# An antibody Fv against a bacterial Hint domain

A tyrosine on a β-strand marks the binding site of this bacterial Hedgehog/Intein (Hint) domain-containing protein, lying between a hydrophobic patch and more polar loops. All structures and binding outcomes described here are computed predictions, with no laboratory measurement behind them.

Target sequence: MPDPITHYTPDSSSPAGDFFSVTPDDDTDLSIYCRALYIGTTGDLALISVGGTTVTFRNVAAGSILPVRASRVLDTGTTATDIVALW

Starting Fv: VH: EVQLVESGGGLVQPGGSLRLSCAASGYSITDGPLHWVRQAPGKGLEWVGMIIVAFDFTRFNPNFKDRFTISADTSKNTAYLQMNSLRAEDTAVYYCATGDEGYYGFAYWGQGTLVTVSS VL: DIQMTQSPSSLSASVGDRVTITCKSSQSLIYESSGINYLAWYQQKPGKAPKLLIYWASTLQSGVPSRFSGSGSGTDFTLTISSLQPEDFATYYCQQLFSNPFTFGQGTKVEIK

Backbone model:
Amino acid sequence: MPDPITHYTPDSSSPAGDFFSVTPDDDTDLSIYCRALYIGTTGDLALISVGGTTVTFRNVAAGSILPVRASRVLDTGTTATDIVALW
Amino acid sequence: EVQLVESGGGLVQPGGSLRLSCAASGYSITDGPLHWVRQAPGKGLEWVGMIIVAFDFTRFNPNFKDRFTISADTSKNTAYLQMNSLRAEDTAVYYCATGDEGYYGFAYWGQGTLVTVSS
Amino acid sequence: DIQMTQSPSSLSASVGDRVTITCKSSQSLIYESSGINYLAWYQQKPGKAPKLLIYWASTLQSGVPSRFSGSGSGTDFTLTISSLQPEDFATYYCQQLFSNPFTFGQGTKVEIK
Repeated sequence: MPDPITHYTPDSSSPAGDFFSVTPDDDTDLSIYCRALYIGTTGDLALISVGGTTVTFRNVAAGSILPVRASRVLDTGTTATDIVALW
Repeated sequence: EVQLVESGGGLVQPGGSLRLSCAASGYSITDGPLHWVRQAPGKGLEWVGMIIVAFDFTRFNPNFKDRFTISADTSKNTAYLQMNSLRAEDTAVYYCATGDEGYYGFAYWGQGTLVTVSS
Repeated sequence: DIQMTQSPSSLSASVGDRVTITCKSSQSLIYESSGINYLAWYQQKPGKAPKLLIYWASTLQSGVPSRFSGSGSGTDFTLTISSLQPEDFATYYCQQLFSNPFTFGQGTKVEIK
């Protein structure tokens, strides 16, 4: 059964979550599940979803927030930089 | 119609602080990034920073070395630029700006508010 | 940071002239898989806020006259005004939106000859 999309959407009652910089790494999971990823430099973003699926988002524009729940940001396939996990 | 109106500019001494406001109408400031841009007299445009209001997430031009913060009050549909430890080189007209979804450039700008940092 | 260099810094022209302004970035503003160049052009008149003319290097913003056009890719970009009108005397800026900080060129002032 797929997760309802509302679990990954910020709502108006949520305080600002904590943020941490992501160094892409093929072998290391993020320390916490994020609810979004910020990209400061345009590029591709390769990640493993919390459901275990490997996905590459291509040409993610700088200043974008991707509303994705990821367990790992891969070094292989990631060319975007200034990546920040938002939780 | 989208409109942005800056306020709060004025004269301040070096080392002082000032808070600028950007009141938005015709759209919600939660709809996309809101940017601050400044222009020193007779000079070009300089990007100051941005806020993504839905996450209270900000990014800044590194030239400001944590002296500035950006915040928002969604109940007033207003963003703020808090400027601390002001220097003479911070004298500028300060604009807020936003664009259509997809970061196409800044299609909407306020009229600007002048900040003068002088003894 | 991506540096944006405009050329010339200023120019003088007559109504009806074809005007070209160049903008060069220190890094490519296109990611090869997309075809999108993250480059915008603005017009600014004294005492006024900038006005967006062109985004994605070549796409004309709504309401902007068709005499304005943008071209170029990668690191080299051009704004062209095909037949200069009296209301086009202004300062023009390019801006990259490829990477934070979103830097502007230093501007090109277009003056009446």

Binder residues are labelled VH or VL and numbered sequentially along each chain. Initially, CDR-H2 covers that tyrosine, target Y38, and the hydrophobic patch, while CDR-L1 and CDR-L3 hydrogen-bond to the loops. Each design is made from, and compared with, the best so far, called the incumbent.

## The strands and their neighbouring loops

VH I52F is predicted to be deleterious. In CDR-H2, the isoleucine rests against target Y38 and I65, whereas the phenylalanine design has no reliably modelled pose. The larger ring may be hard to accommodate in this setting.

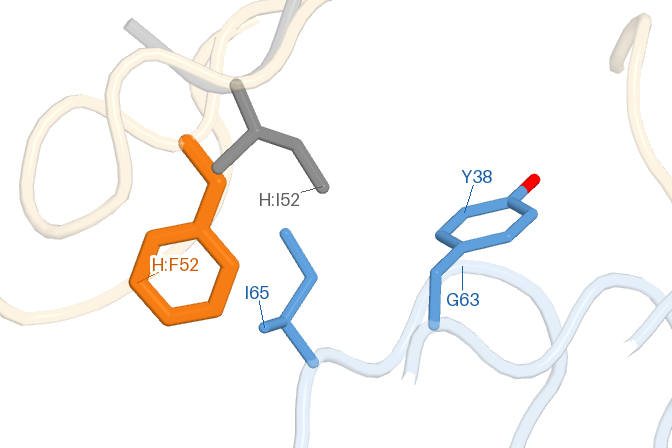
VH I52F near target Y38 and I65, with the old side chain gray, the new one orange and target residues blue. Each close-up shows one of several predicted models, with close polar atoms joined by dashes; only those that persist from model to model count as bonds in the text.

VL Y31K/S99N is predicted to bind far worse. In CDR-L1, VL Y31 lies against target G43, D44 and N59 and hydrogen-bonds to D44; in CDR-L3, VL S99 bonds to target T41. The mutant cannot be placed with confidence, so there is no evidence that lysine pairs with the aspartate, and either mutation could be responsible.

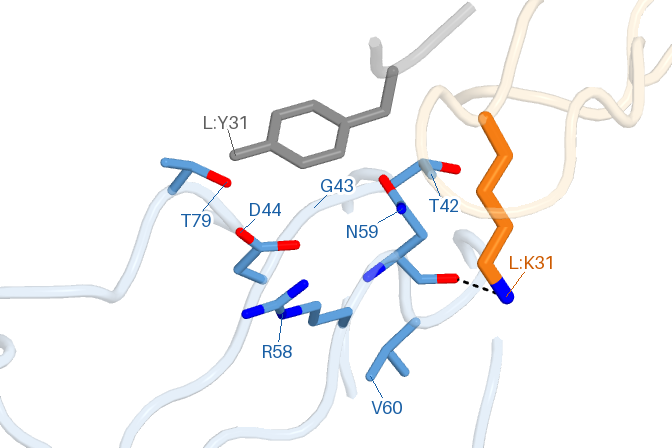
VL Y31K beside target G43, D44 and N59.

VH F57Y with VL S34L is predicted to be strongly damaging. VH F57 sits among target F19, Y38, V84 and L86, and VL S34 hydrogen-bonds to target N59. No dependable pose results. Plausibly, both mutations mismatch their surroundings, adding a hydroxyl to a hydrophobic patch and removing one from a polar contact.

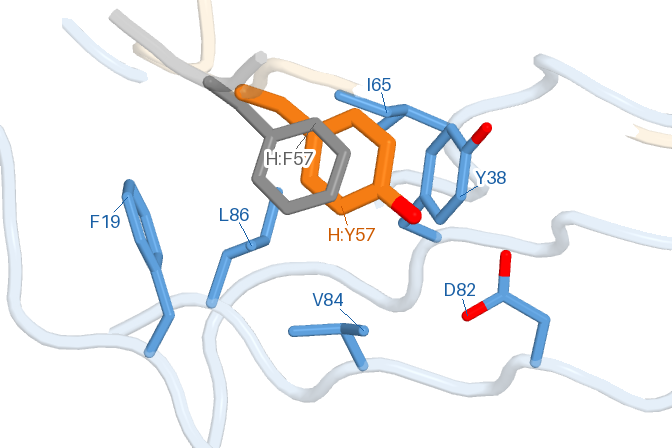
VH F57Y laid onto the earlier pose, among target F19, Y38, V84 and L86.

VL Y31N/N100V is predicted to be beneficial and becomes the incumbent. VL N31 gives up the tyrosine's bond to target D44, instead touching T42 and bonding to N59, while VL S33 takes over D44. VL V100 loses the asparagine's bond to target Y38 but keeps the backbone bond to G40, which needs no polar side chain. Elsewhere, VH M50 gains contact with target Y38, and VH Y103 loses its bond to the target G63 backbone. The rearranged polar network may help, but neither mutation can be credited alone.

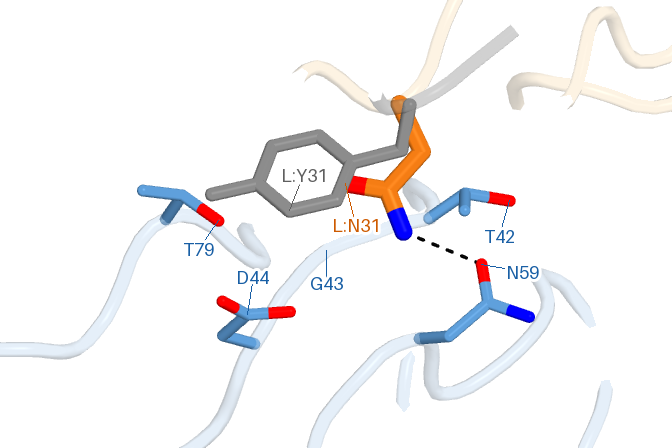
VL Y31N beside target T42, D44 and N59.

## The hydrophobic patch under CDR-H2

VH F57Y/Y103K is far inferior by the score. Besides placing a hydroxyl in the hydrophobic patch, it replaces a CDR-H3 ring lying against target A61 and S64 with a flexible, charged chain. The new contacts are uncertain. Its recurrence makes VH F57Y suspect, although neither design isolates it.

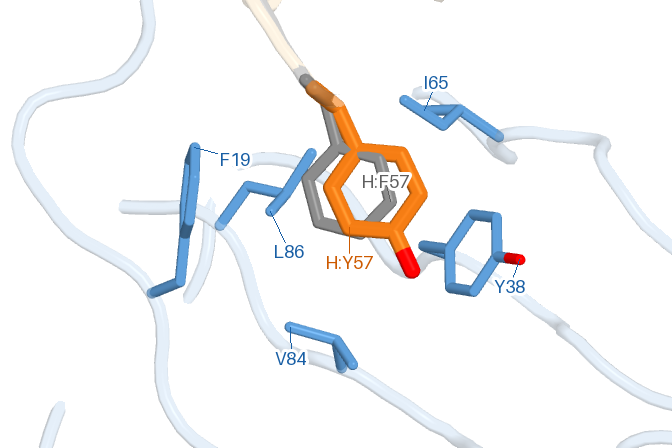
VH F57Y superimposed on the earlier pose, with target F19, Y38, I65, V84 and L86.

Combining VH F55W with VL Y38G is predicted to be deleterious. Tryptophan keeps the phenylalanine's contacts with target R35, A36, I65 and L86 and adds A16. Glycine, however, forfeits the CDR-L1 tyrosine's packing against target T42 and A61 and its hydrogen bond to N59. That loss is the likelier cause.

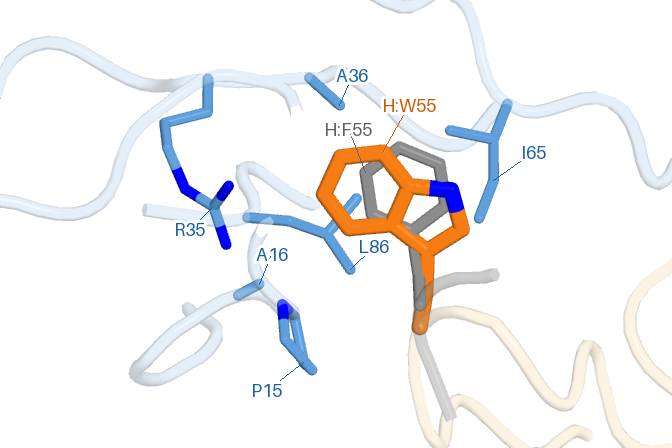
VH F55W near target A16, R35, A36, I65 and L86.

VH F55H is predicted to bind much worse. The phenylalanine's contacts, including target A36, I65 and L86, give way to an unresolved pose. Histidine is aromatic but smaller and more polar, suggesting that this surface needs hydrophobicity as well as a ring.

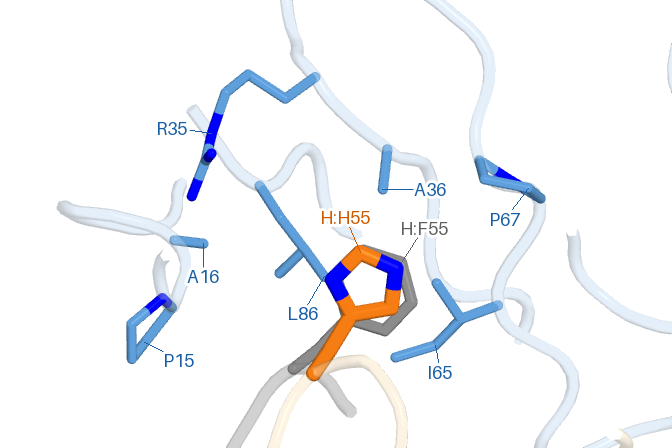
VH F55H near target R35, A36, I65 and L86.

VH F57L with VL I36L is predicted to be highly deleterious. VL I36 only grazes target N59, whereas VH F57 is central to the patch. With no trustworthy pose, the explanation is tentative: leucine preserves hydrophobicity but may not replace a flat ring against target F19 and Y38.

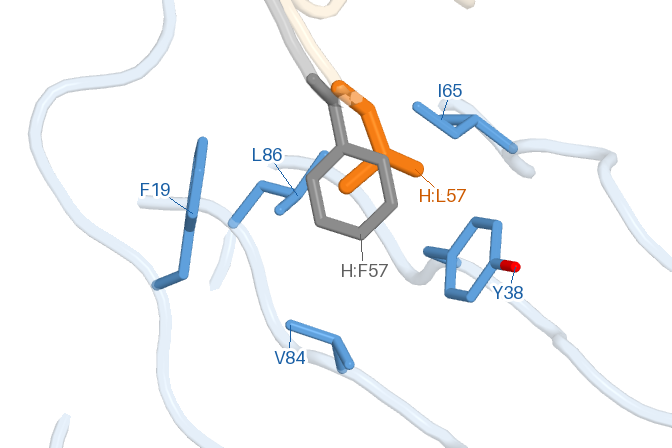
VH F57L laid onto the earlier pose, among target F19, Y38, V84 and L86.

## The loops facing CDR-L1 and CDR-L3

VL S33D/F102R is predicted to be severely damaging. VL S33 hydrogen-bonds to target D44 and makes a backbone bond with R58, while VL F102 covers target A62. The mutant's placement is unreliable. Aspartate could repel target D44, and arginine would bring charge to a nonpolar contact.

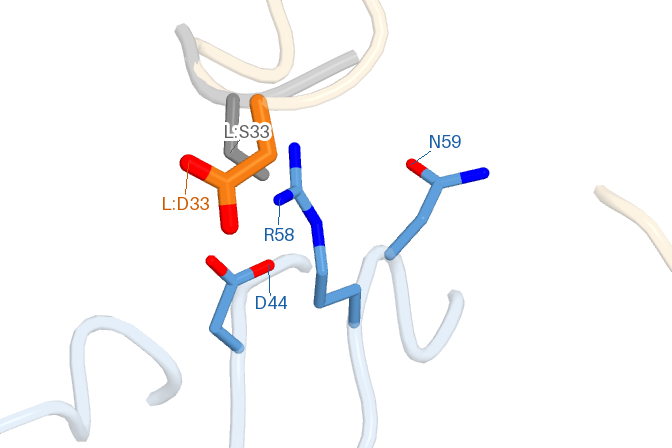
VL S33D superimposed on the earlier pose, beside target D44, R58 and N59.

VL S33G/F102S is also far inferior by the score. It removes both the hydroxyl facing target D44 and the ring over A62, and again no clear pose emerges. Since these replacements are small and uncharged, at least one original side chain probably contributes in its own right.

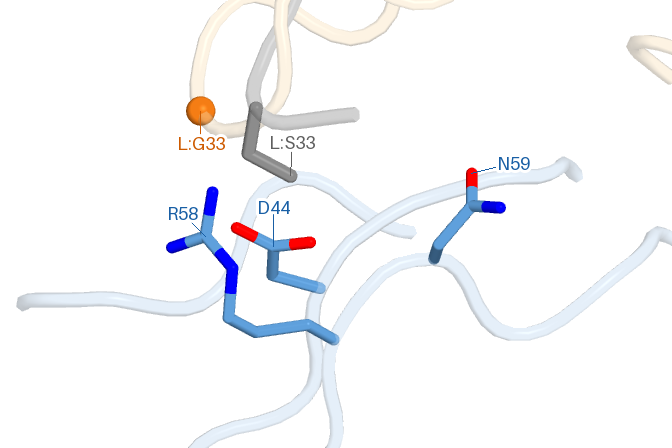
VL S33G beside target D44, R58 and N59.

VH P33G with VL S99L is predicted to bind far worse. The CDR-H1 proline only brushes target G63, while VL S99 contacts and hydrogen-bonds to target T41. New contacts cannot be assigned. Leucine lacks the serine's hydroxyl, and glycine may loosen CDR-H1; either could explain the result.

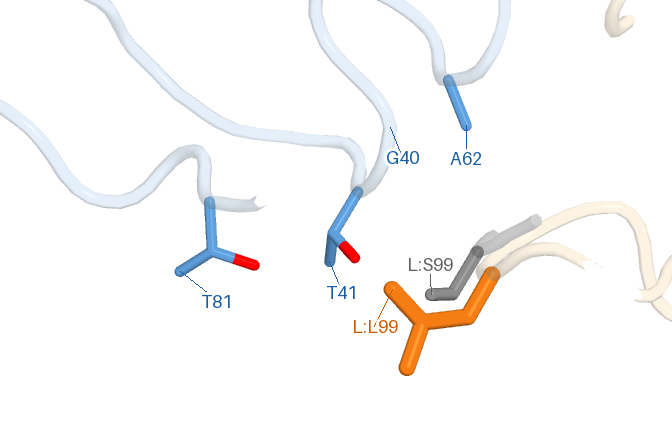
VL S99L laid onto the earlier pose, near target G40 and T41.

## Around target Y38 and I65

VH I52L with VL L97F is predicted to be neutral, and the incumbent stays. VH L52 meets target Y38 and I65 just as isoleucine does, and VL F97, like the leucine it replaces, only skims target T42 and A62. VL N31 gains a bond to target D44 and VL V100 a contact with target A62, while VH M50 leaves target Y38. The largely conserved packing fits the unchanged outcome.

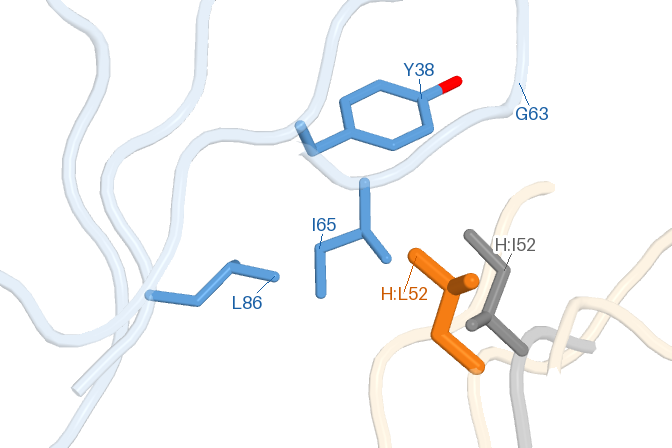
VH I52L beside target Y38 and I65.

VH F55Y is predicted to be advantageous and is carried forward. Tyrosine keeps the ring against target A36, I65 and L86 but drops R35, and VH F57 shifts its contact from target L86 to I65. No hydrogen bond appears for the added hydroxyl, so the contacts do not clearly explain the gain.

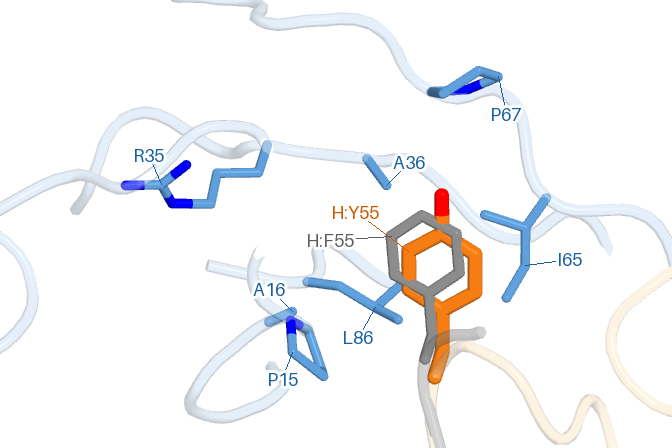
VH F55Y near target R35, A36, I65 and L86.

VH I52F, made on this incumbent, is predicted to be tolerated, with no real gain, and is not retained. The ring keeps the isoleucine's contacts with target Y38 and I65 and extends to G63 and S64. VH F57 regains target L86, and VL S33 picks up a backbone bond with target R58. The same mutation is predicted to harm the starting Fv, so its effect appears to depend on the surrounding sequence.

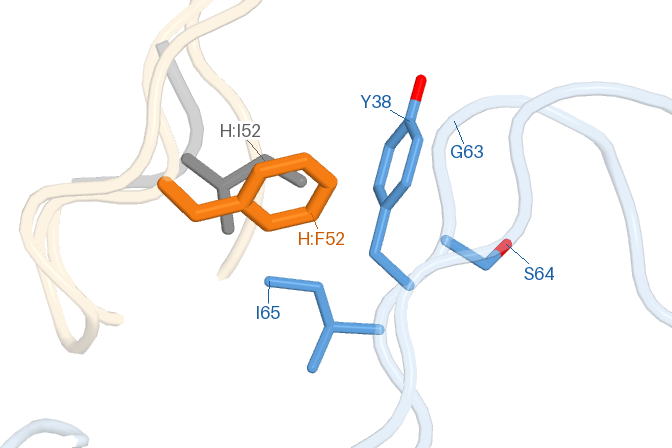
VH I52F among target Y38, G63, S64 and I65.

VL V100Y is predicted to be strongly deleterious. The valine's backbone bonds to that of target G40, but the tyrosine design has no credible pose. Asparagine and valine both support this bond, suggesting that the close approach leaves too little room for a large ring.

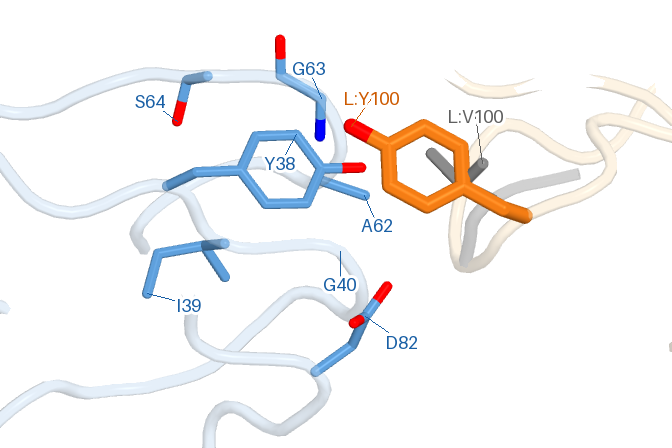
VL V100Y superimposed on the earlier pose, near target Y38, G40 and A62.

## The VH loops around target G63

VH G102P/Y103G is predicted to bind better and becomes the incumbent. In CDR-H3, VH G102 has no persistent contact, whereas proline lies against target G63 and S64. VH G103 gives up the tyrosine's packing on target A61 and S64 and only grazes A61 and A62, while VL Y38 gains contact with target A61. Proline may stiffen the loop as glycine makes room for it, though their contributions cannot be separated.

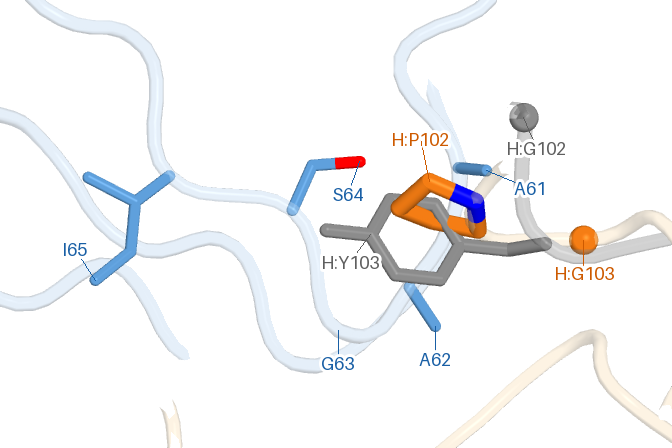
VH G102P/Y103G beside target A61, A62, G63 and S64.

VH Y55R is far inferior by the score. The ring covering target A36, I65 and L86 is lost, and the complex is no longer modelled with confidence. As with histidine, a more polar side chain seems poorly suited to these aliphatic residues.

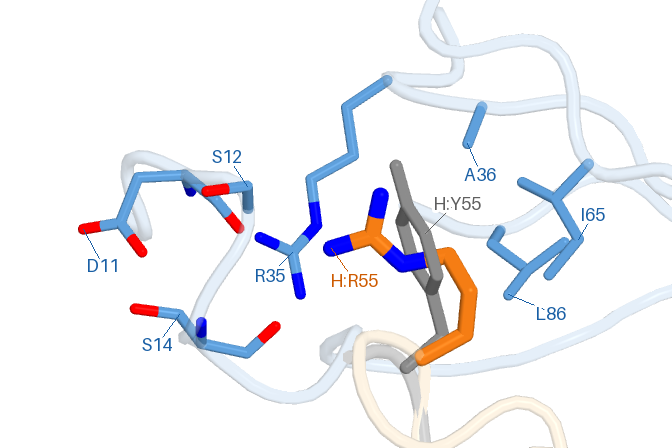
VH Y55R laid onto the earlier pose, near target R35, A36, I65 and L86.

VH P33I/F57M is predicted to bind worse. Isoleucine makes fuller contact with target G63 than proline does, but VH M50 and VH P102 both lose that residue. VH M57 keeps target Y38 and V84 while relinquishing F19, I65 and L86. Thinner coverage of the patch and crowding near target G63 are both plausible causes.

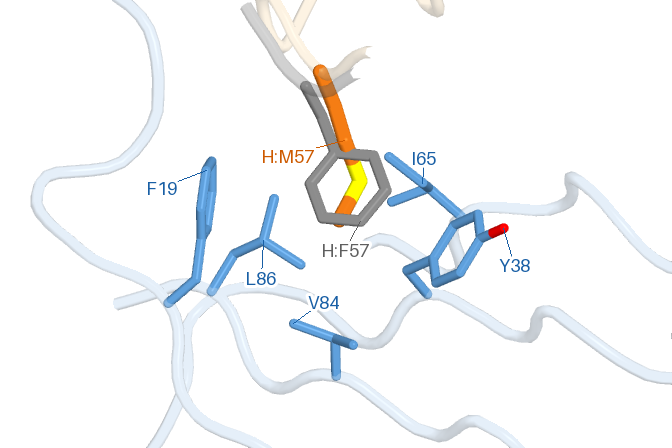
VH F57M among target F19, Y38, I65, V84 and L86.

## The whole interface

The best design carries VH F55Y/G102P/Y103G and VL Y31N/N100V. It has a confidently modelled interface and is predicted to bind far better than the starting Fv.

Final Fv: VH: EVQLVESGGGLVQPGGSLRLSCAASGYSITDGPLHWVRQAPGKGLEWVGMIIVAYDFTRFNPNFKDRFTISADTSKNTAYLQMNSLRAEDTAVYYCATGDEPGYGFAYWGQGTLVTVSS VL: DIQMTQSPSSLSASVGDRVTITCKSSQSLINESSGINYLAWYQQKPGKAPKLLIYWASTLQSGVPSRFSGSGSGTDFTLTISSLQPEDFATYYCQQLFSVPFTFGQGTKVEIK

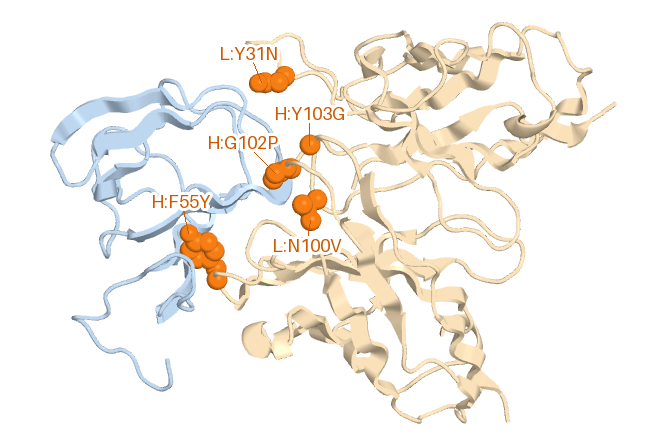
The final complex, with the target pale blue, the binder pale orange and side chains that differ from the start as orange spheres.

On the target's strands, the predictions favor hydrophobic rings in CDR-H2: phenylalanine at VH 57 against target F19, Y38, I65, V84 and L86, and tyrosine ahead of phenylalanine at VH 55. Every replacement of VH F57 fares worse, though always alongside another mutation. VH 52 is more permissive, accepting isoleucine, leucine or, depending on context, phenylalanine. In CDR-H3, the proline–glycine pair at VH 102 and 103 is preferred beside target G63 and S64.

On the loops, the predictions favor uncharged hydrogen-bonding side chains: VL N31, S34 and Y38 for target N59, VL S33 for target D44, and VL S99 for target T41. They also favor keeping the backbone bonds from VL F98 to target T42 and from a compact VL 100 to target G40, along with the VL F102 ring over target A62.

The predictions disfavor histidine or arginine at VH 55 and a bulky ring at VL 100. Less directly, the paired mutations argue against stripping the rings from VL Y38 and F102 or replacing the VL serines that bond to the target's loops.